The target was a sugar O-acetyltransferase from Micrococcales. The binding site lay across the short strands and connecting loops of its N-terminal and central portions.

Target sequence: MLNIADDADIDAQVVFNHSDRVTITVGANTRIYRGSEFTGDILVGSDVFINRDCYVRPNTTIGDRVNIGPFVRLVTDTHDVGPHERRAGTVRHDAIVIGDGSWIGASSTVLAGVRIGAGSVVAAGSVVTDDVPDDVVVAGVPAKIVKRLAR

The starting binder was a helical miniprotein of 90 residues: MATERELRRRIRRLDRRIERRLRELRRLAREPGARAGLAAAAAELESWRLVARYALRTDMERLELKGLVQIMENQINRADDEIDRYRGGQ

Predicted complex (target, then binder):
């Protein structure tokens, strides 16, 4: 299923991979730019801005008033670590949750199972490997807290 | 057209159905020879329960609630498929 709010502004080149068993929802006043690809199940909130060429994998929730820069990758895909003969074991999609009001900087990657707290900032070019609390700035590879923000 | 109130009632019912599937998935995942897919299905269900709890505490809009209902139904179906695969392999 594909549920897009009537007032959402979705570029024609955005790809939504959905079916009768896979749902993508995009809330009110949300804008999504060209080249971005979504594979459900995905829930995108209201008043969200998603820039060009983003890659959003299954089991992702994006909250309200989130800004996502260009070339951001939200990669829920992971594997159990297998034996020497094949390290990538059984695939799974560990949830990514982007908290309300957060800002994900350009070219950042958020890894499987990560929760980004509300009102937090991921600096451009970061790789987020661990949960981010509310109201902080994280930066780097791997991303670390570099600043705390006032509410 | 379902109202926000009706959708919230459906989400509460779906959450109880998910809880029953989680109990079954966790029990089966502990058996000798259990497949990794059982544990993965349980993890996916748990994450959507957190979204459901958030939705029930907030003013989430009707379209988002409708989407969440559909997703919760999809996740239950995936869990049932995984349980059936495990039992069919017995």
């Amino acid at each position: 299923m594909l549920n897009i709010a009537d007032d959402a502004d979705i570029d024609a080149q955005v790809v939504f991979n959905h079916s009768d068993r896979v749902t993508i929802t995009v809330g009110a006043n949300t804008r999504i730019y060209r080249g971005s690809e979504f594979t459900g199940d995905i829930l995108v909130g209201s008043d969200v801005f998603i820039n060009r060429d983003c890659y959003v994998r299954p089991n992702t929730t994006i909250g309200d008033r989130v800004n996502i820069g260009p070339f951001v990758r939200l990669v829920t895909d992971t594997h159990d670590v297998g034996p020497h003969e094949r390290r990538a074991g059984t695939v799974r999609h560990d949830a990514i949750v982007i908290g309300d009001g957060s800002w994900i900087g350009a070219s950042s990657t958020v890894l499987a199972g990560v929760r980004i707290g509300a009102g937090s900032v991921v600096a451009a070019g970061s790789v987020v490997t661990d949960d981010v609390p509310d109201d902080v700035v994280v930066a780097g590879v791997p991303a670390k807290i570099v600043k705390r923000l006032a509410r | 057209m379902a109202t926000e109130r009706e959708l919230r009632r459906r989400i509460r019912r779906l959450d109880r159905r998910i809880e029953r599937r989680l109990r079954e998935l966790r029990r089966l995942a502990r058996e000798p020879g259990a497949r990794a897919g059982l544990a993965a299905a349980a993890a996916e269900l748990e994450s959507w329960r957190l979204v459901a709890r958030y939705a029930l505490r907030t003013d989430m809009e009707r379209l988002e609630l409708k989407g969440l209902v559909q997703i919760m139904e999809n996740q239950i179906n995936r869990a049932d498929d995984e349980i059936d695969r495990y039992r069919g392999g017995q």

Nothing was measured experimentally; all structures and binding outcomes were computed. In the starting model, the binder met the target through its second and third helices and the loop between them. Each step modified the incumbent, the best design up to that point, and was compared with it.

When step 1 changed Q to S at position 75 and R to Y at position 78, the binder was predicted to bind far worse. In the third helix, Q75 had hydrogen-bonded to target D41, while R78 had formed a salt bridge with D41 and a hydrogen bond to the backbone of target R21. The variant could not be placed reliably on the target. Depriving the carboxylate of these partners was a plausible cause, although the replacements were not tested separately.

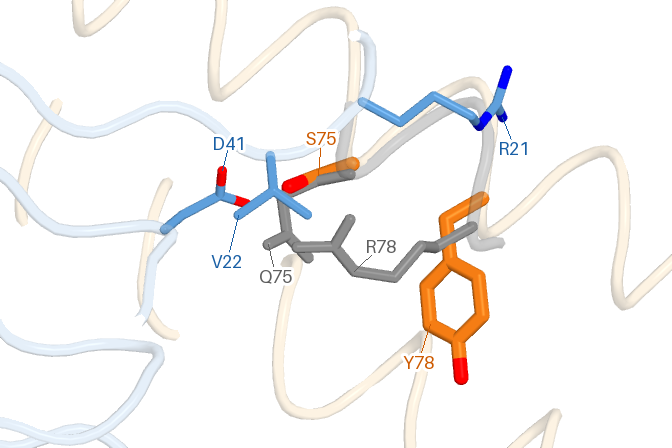
Q to S at position 75 and R to Y at position 78, with old side chains in gray, new ones in orange and target R21, V22 and D41 in blue. Here and below, any dashes link polar atoms that lie close in one sampled model; the description keeps to bonds found in a majority of the models.

Step 2 considered L to R at position 50, which improved predicted binding and was carried forward. L50, in the second helix, had only grazed target R115, and the arginine found no lasting partner. Elsewhere, binder E44 and Q75 gained hydrogen bonds to target N59, and binder E64 settled against target G27. Any benefit therefore seemed indirect, since the arginine's own contacts did not explain it.

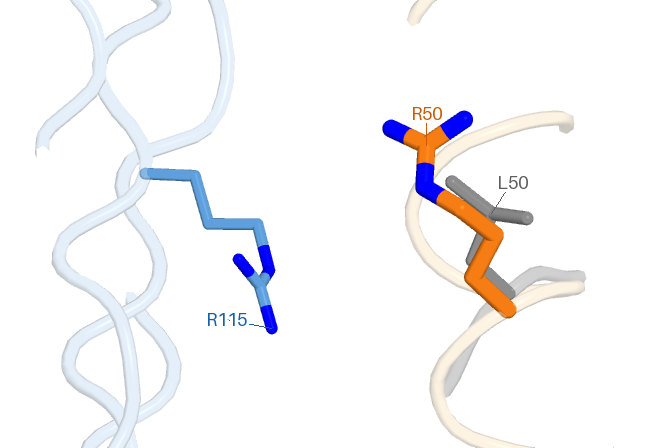
L to R at position 50, with target R115.

Step 3 changed M to W at position 60 and E to Y at position 61: predicted binding fell relative to the incumbent. Both loop residues had made only marginal contact, whereas W60 rested on target L43 and Y61 on target S46. Binder L68 and I71 also gained packing against L43, but binder E64 lost its contact with target G27. The added aromatic packing apparently did not repay the accompanying changes.

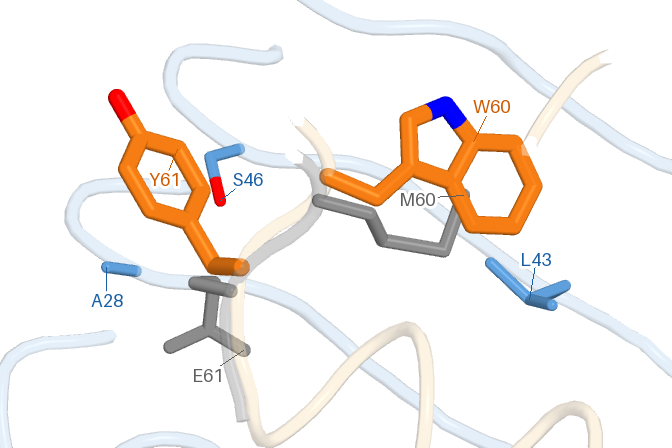
M to W at position 60 and E to Y at position 61, with target A28, L43 and S46.

When step 4 changed D to R at position 81, the binder was expected to bind worse. D81, in the third helix, had formed a salt bridge with target R21. The replacement set a positive charge beside that arginine, and binder R78 lost its hydrogen bond to the R21 backbone. Turning attraction into repulsion probably accounted for the decline.

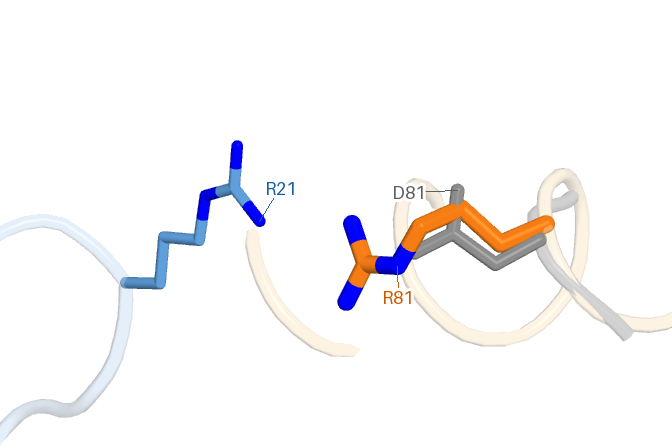
D to R at position 81, with target R21.

Step 5 examined S to A at position 47 and E to I at position 64, which together improved modelled binding and entered the incumbent. Position 47, in the second helix, remained in glancing contact with target A95. In the third helix, E64 had hydrogen-bonded to target S46 but lay near the like charge of target D64; isoleucine lightly touched a patch including target T25, L43 and V44. Binder E61 gained hydrogen bonds to S46 and the backbone of target A28, while binder E44 lost its bond to target N59. Relief of repulsion may have helped, though neither replacement was isolated.

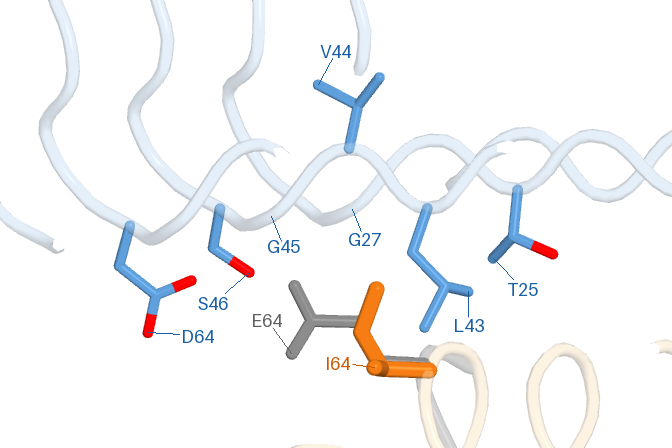
E to I at position 64, with target T25, G27, L43, V44, G45, S46 and D64.

Step 6 changed Q to L at position 70 and N to F at position 77, both in the third helix: predicted binding dropped sharply. Leucine still lay against target T23 but lacked glutamine's packing with target M1 and hydrogen bond to target N3. F77 leaned on target R21, which N77 had scarcely reached, while binder D81 lost its salt bridge to R21 and binder N74 its hydrogen bond to target D41. Nonpolar contact seemed a poor substitute for these polar interactions.

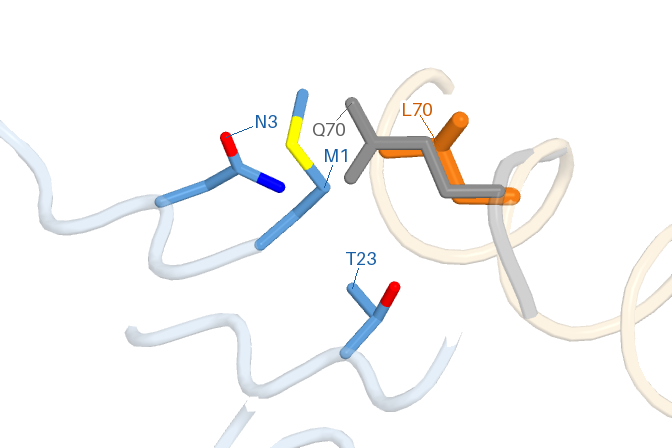
Q to L at position 70, with target M1, N3 and T23.

When step 7 changed I to E at position 64 and G to A at position 67, the binder was predicted to bind much worse. No dependable binding arrangement emerged. Glutamate may have restored repulsion with target D64, and an added methyl group may have crowded target N3, T23 and T25, which G67 had skimmed. Earlier designs had docked with E64, so its return alone seemed an incomplete explanation.

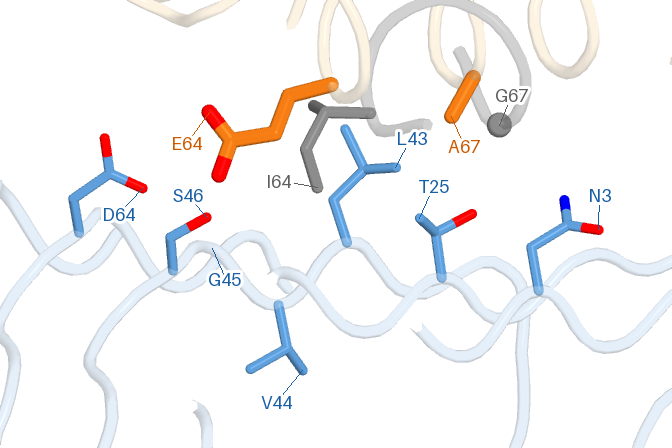
I to E at position 64 and G to A at position 67, with target residues including N3, T25, L43 and D64.

Step 8 considered Q to M at position 70, which greatly weakened computed binding. Methionine preserved the packing against target M1 and T23 but not the hydrogen bond to target N3. Because it is similar in size to glutamine, this single replacement suggested that the polar tip mattered and filling the space was insufficient.

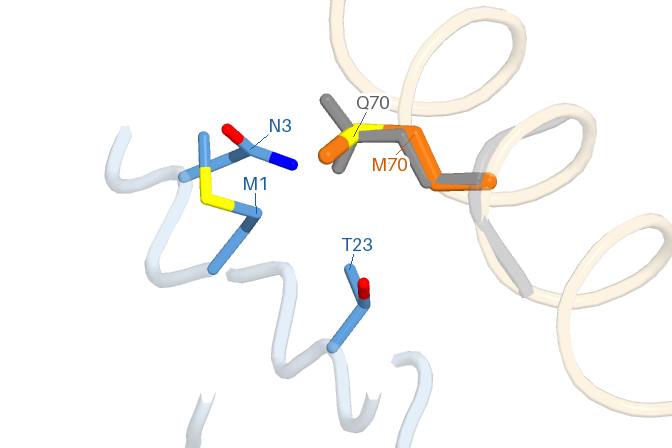
Q to M at position 70, with target M1, N3 and T23.

Step 9 changed W to N at position 48: predicted binding fell far below that of the incumbent. From the second helix, tryptophan had covered target D41, L43 and N59 and hydrogen-bonded to N59. Asparagine touched N59 and bonded to the backbone of target A95 instead. Binder L63 also lost its packing against target N3 and I4, and binder Q75 its bond to D41, suggesting that the large ring had helped seat both helices.

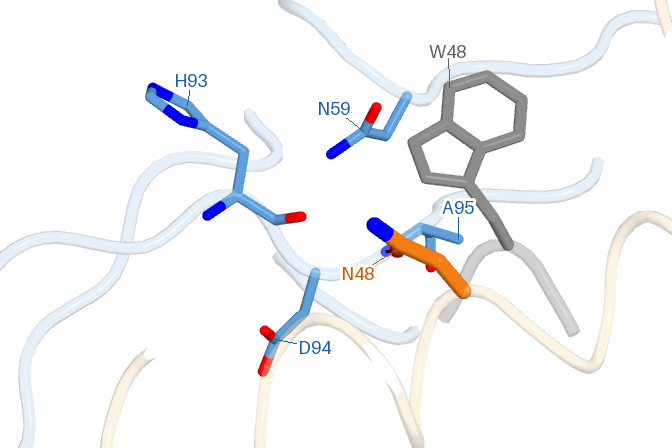
W to N at position 48, with the old binder overlaid on the new pose beside target N59, H93, D94 and A95.

When step 10 changed E to Y at position 44 and Q to V at position 70, the binder was expected to bind far worse. E44, in the second helix, had only brushed target N59 and H93, and the variant's placement was too uncertain to assign contacts. Valine's inability to form a side-chain hydrogen bond to target N3 fitted the earlier results, but the bulky tyrosine could also have contributed.

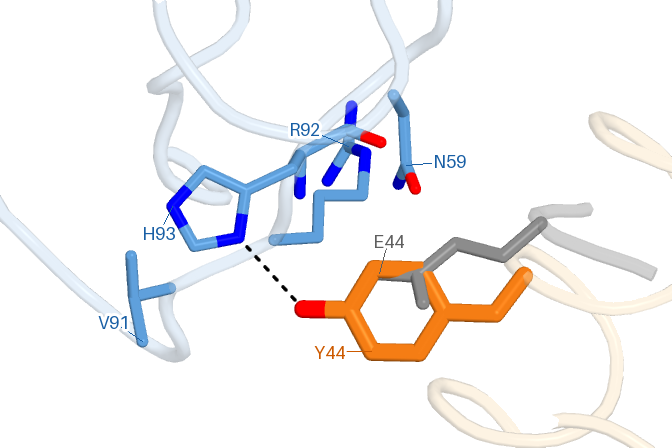
E to Y at position 44, with target N59, V91, R92 and H93.

Step 11 examined Q to E at position 70, which left predicted binding about the same, so the incumbent was retained. Glutamate kept the packing against target M1 and T23 and the hydrogen bond to target N3, and binder K66 gained a bond to N3. Glutamine and glutamate both offer an oxygen acceptor at the same reach, which probably distinguished them from leucine, methionine and valine.

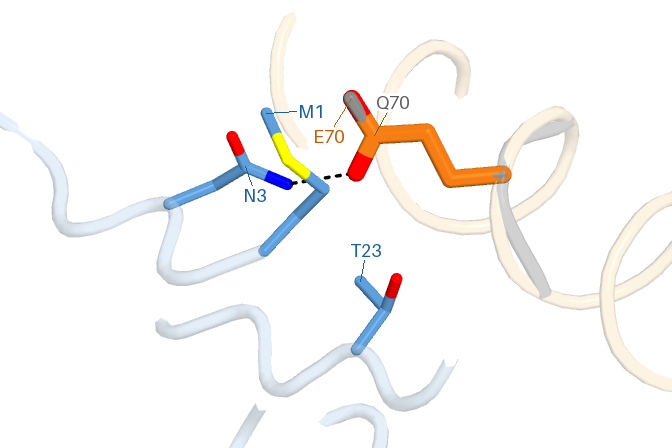
Q to E at position 70, with target M1, N3 and T23.

Step 12 changed E to A at position 61: modelled binding declined. The loop glutamate had hydrogen-bonded to target S46 and the backbone of target A28, whereas alanine made no persistent contact. Those bonds, acquired in step 5, appeared to help fasten the loop to the target.

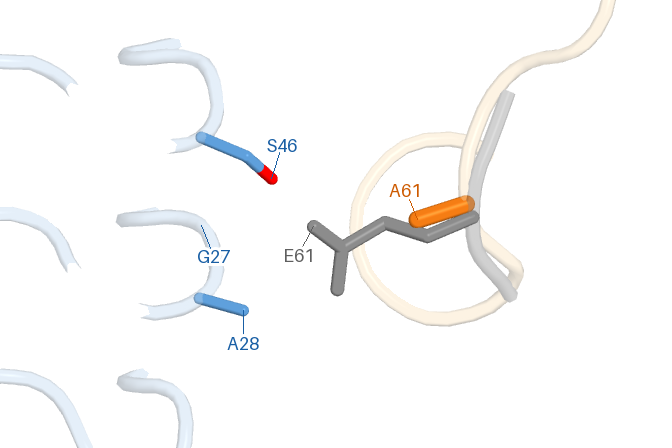
E to A at position 61, with target G27, A28 and S46.

When step 13 changed I to L at position 71, the binder was predicted to bind much worse. From the third helix, isoleucine had nestled against target T23, D41 and L43, but leucine retained only D41. Binder W48 also lost its packing with D41 and its hydrogen bond to target N59. Since these side chains are isomers, the position of the branch seemed more important than hydrophobicity alone.

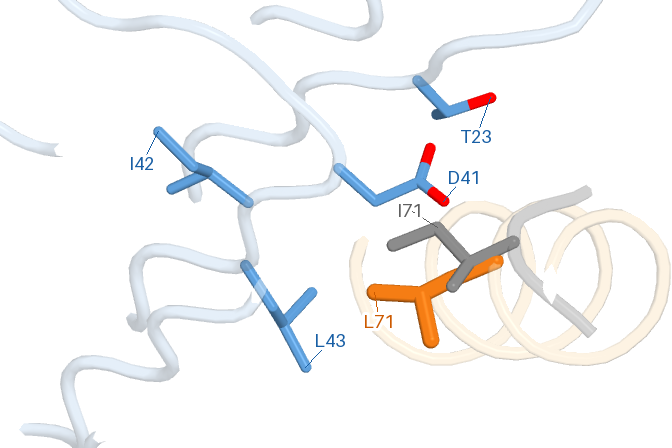
I to L at position 71, with target T23, D41, I42 and L43.

Step 14 considered N to S at position 77 and D to K at position 81, which together weakened predicted binding. Serine gave up a faint contact with target R21, and lysine replaced the salt bridge to R21 with a nearby like charge. The resemblance to step 4 pointed to charge reversal, without excluding a contribution from serine.

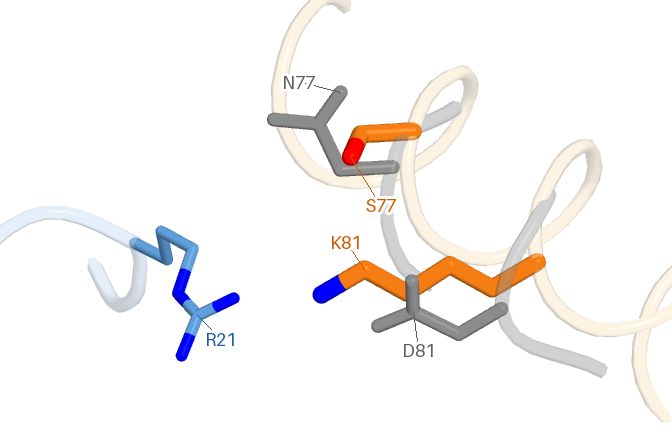
N to S at position 77 and D to K at position 81, with target R21.

Step 15 changed Y to Q at position 54 and T to R at position 58: predicted binding rose, and both replacements were kept. In the second helix, glutamine relinquished the tyrosine's hydrogen bond to target D100. In the loop, where threonine had lacked a stable partner, arginine formed salt bridges with target D64 and D100. Binder W48 also gained packing against target I42. Complementing the acidic patch was a likely benefit, although the two effects were not separated.

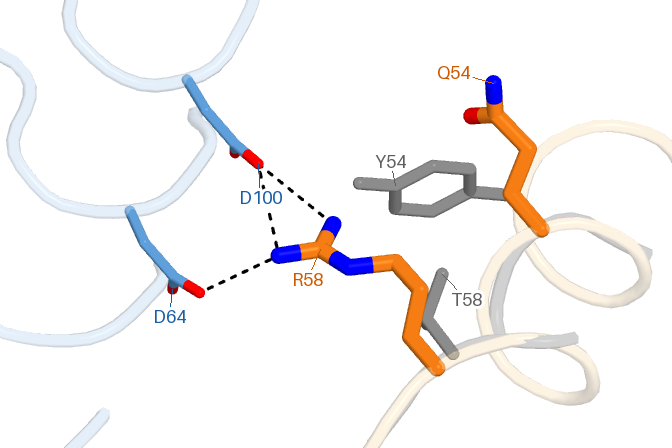
Y to Q at position 54 and T to R at position 58, with target D64 and D100.

The design from step 15 was the best overall, with a confidently modelled interface and far better predicted binding than the start. It carried S to A at position 47, L to R at position 50, Y to Q at position 54, T to R at position 58 and E to I at position 64.

Final sequence: MATERELRRRIRRLDRRIERRLRELRRLAREPGARAGLAAAAAELEAWRRVARQALRRDMERLILKGLVQIMENQINRADDEIDRYRGGQ

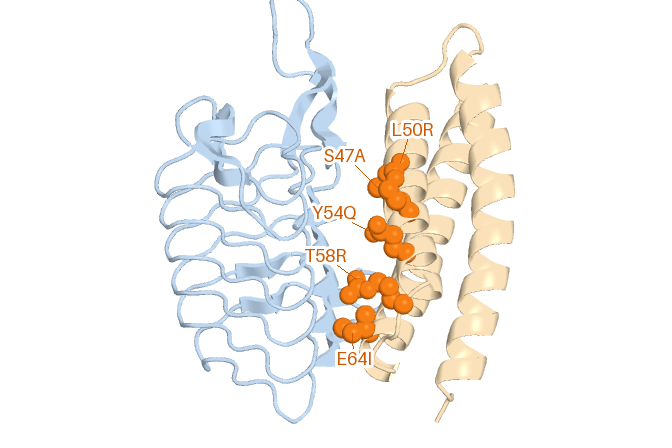
The final complex, with the target in pale blue, the binder in pale orange and side chains differing from the start as orange spheres.

Against this target, the predictions favored a core of binder W48 and I71 over target T23, D41, L43 and N59, combining a broad aromatic ring with a beta-branched side chain. Beside it, they favored a hydrogen-bonding Q or E at position 70 for target N3, and retention of polar N74, Q75 and R78 around target D41. At the edges, the preferred binder placed acidic D81 opposite target R21 and E61 within bonding reach of target A28 and S46. Evidence from paired replacements also supported an uncharged residue at position 64, an arginine at 58 facing target D64 and D100, and perhaps glycine at 67. The predictions disfavored shrinking W48, shifting the branch of I71, removing the hydrogen bonds of E61, and placing a nonpolar side chain at 70 or a positive charge at 81.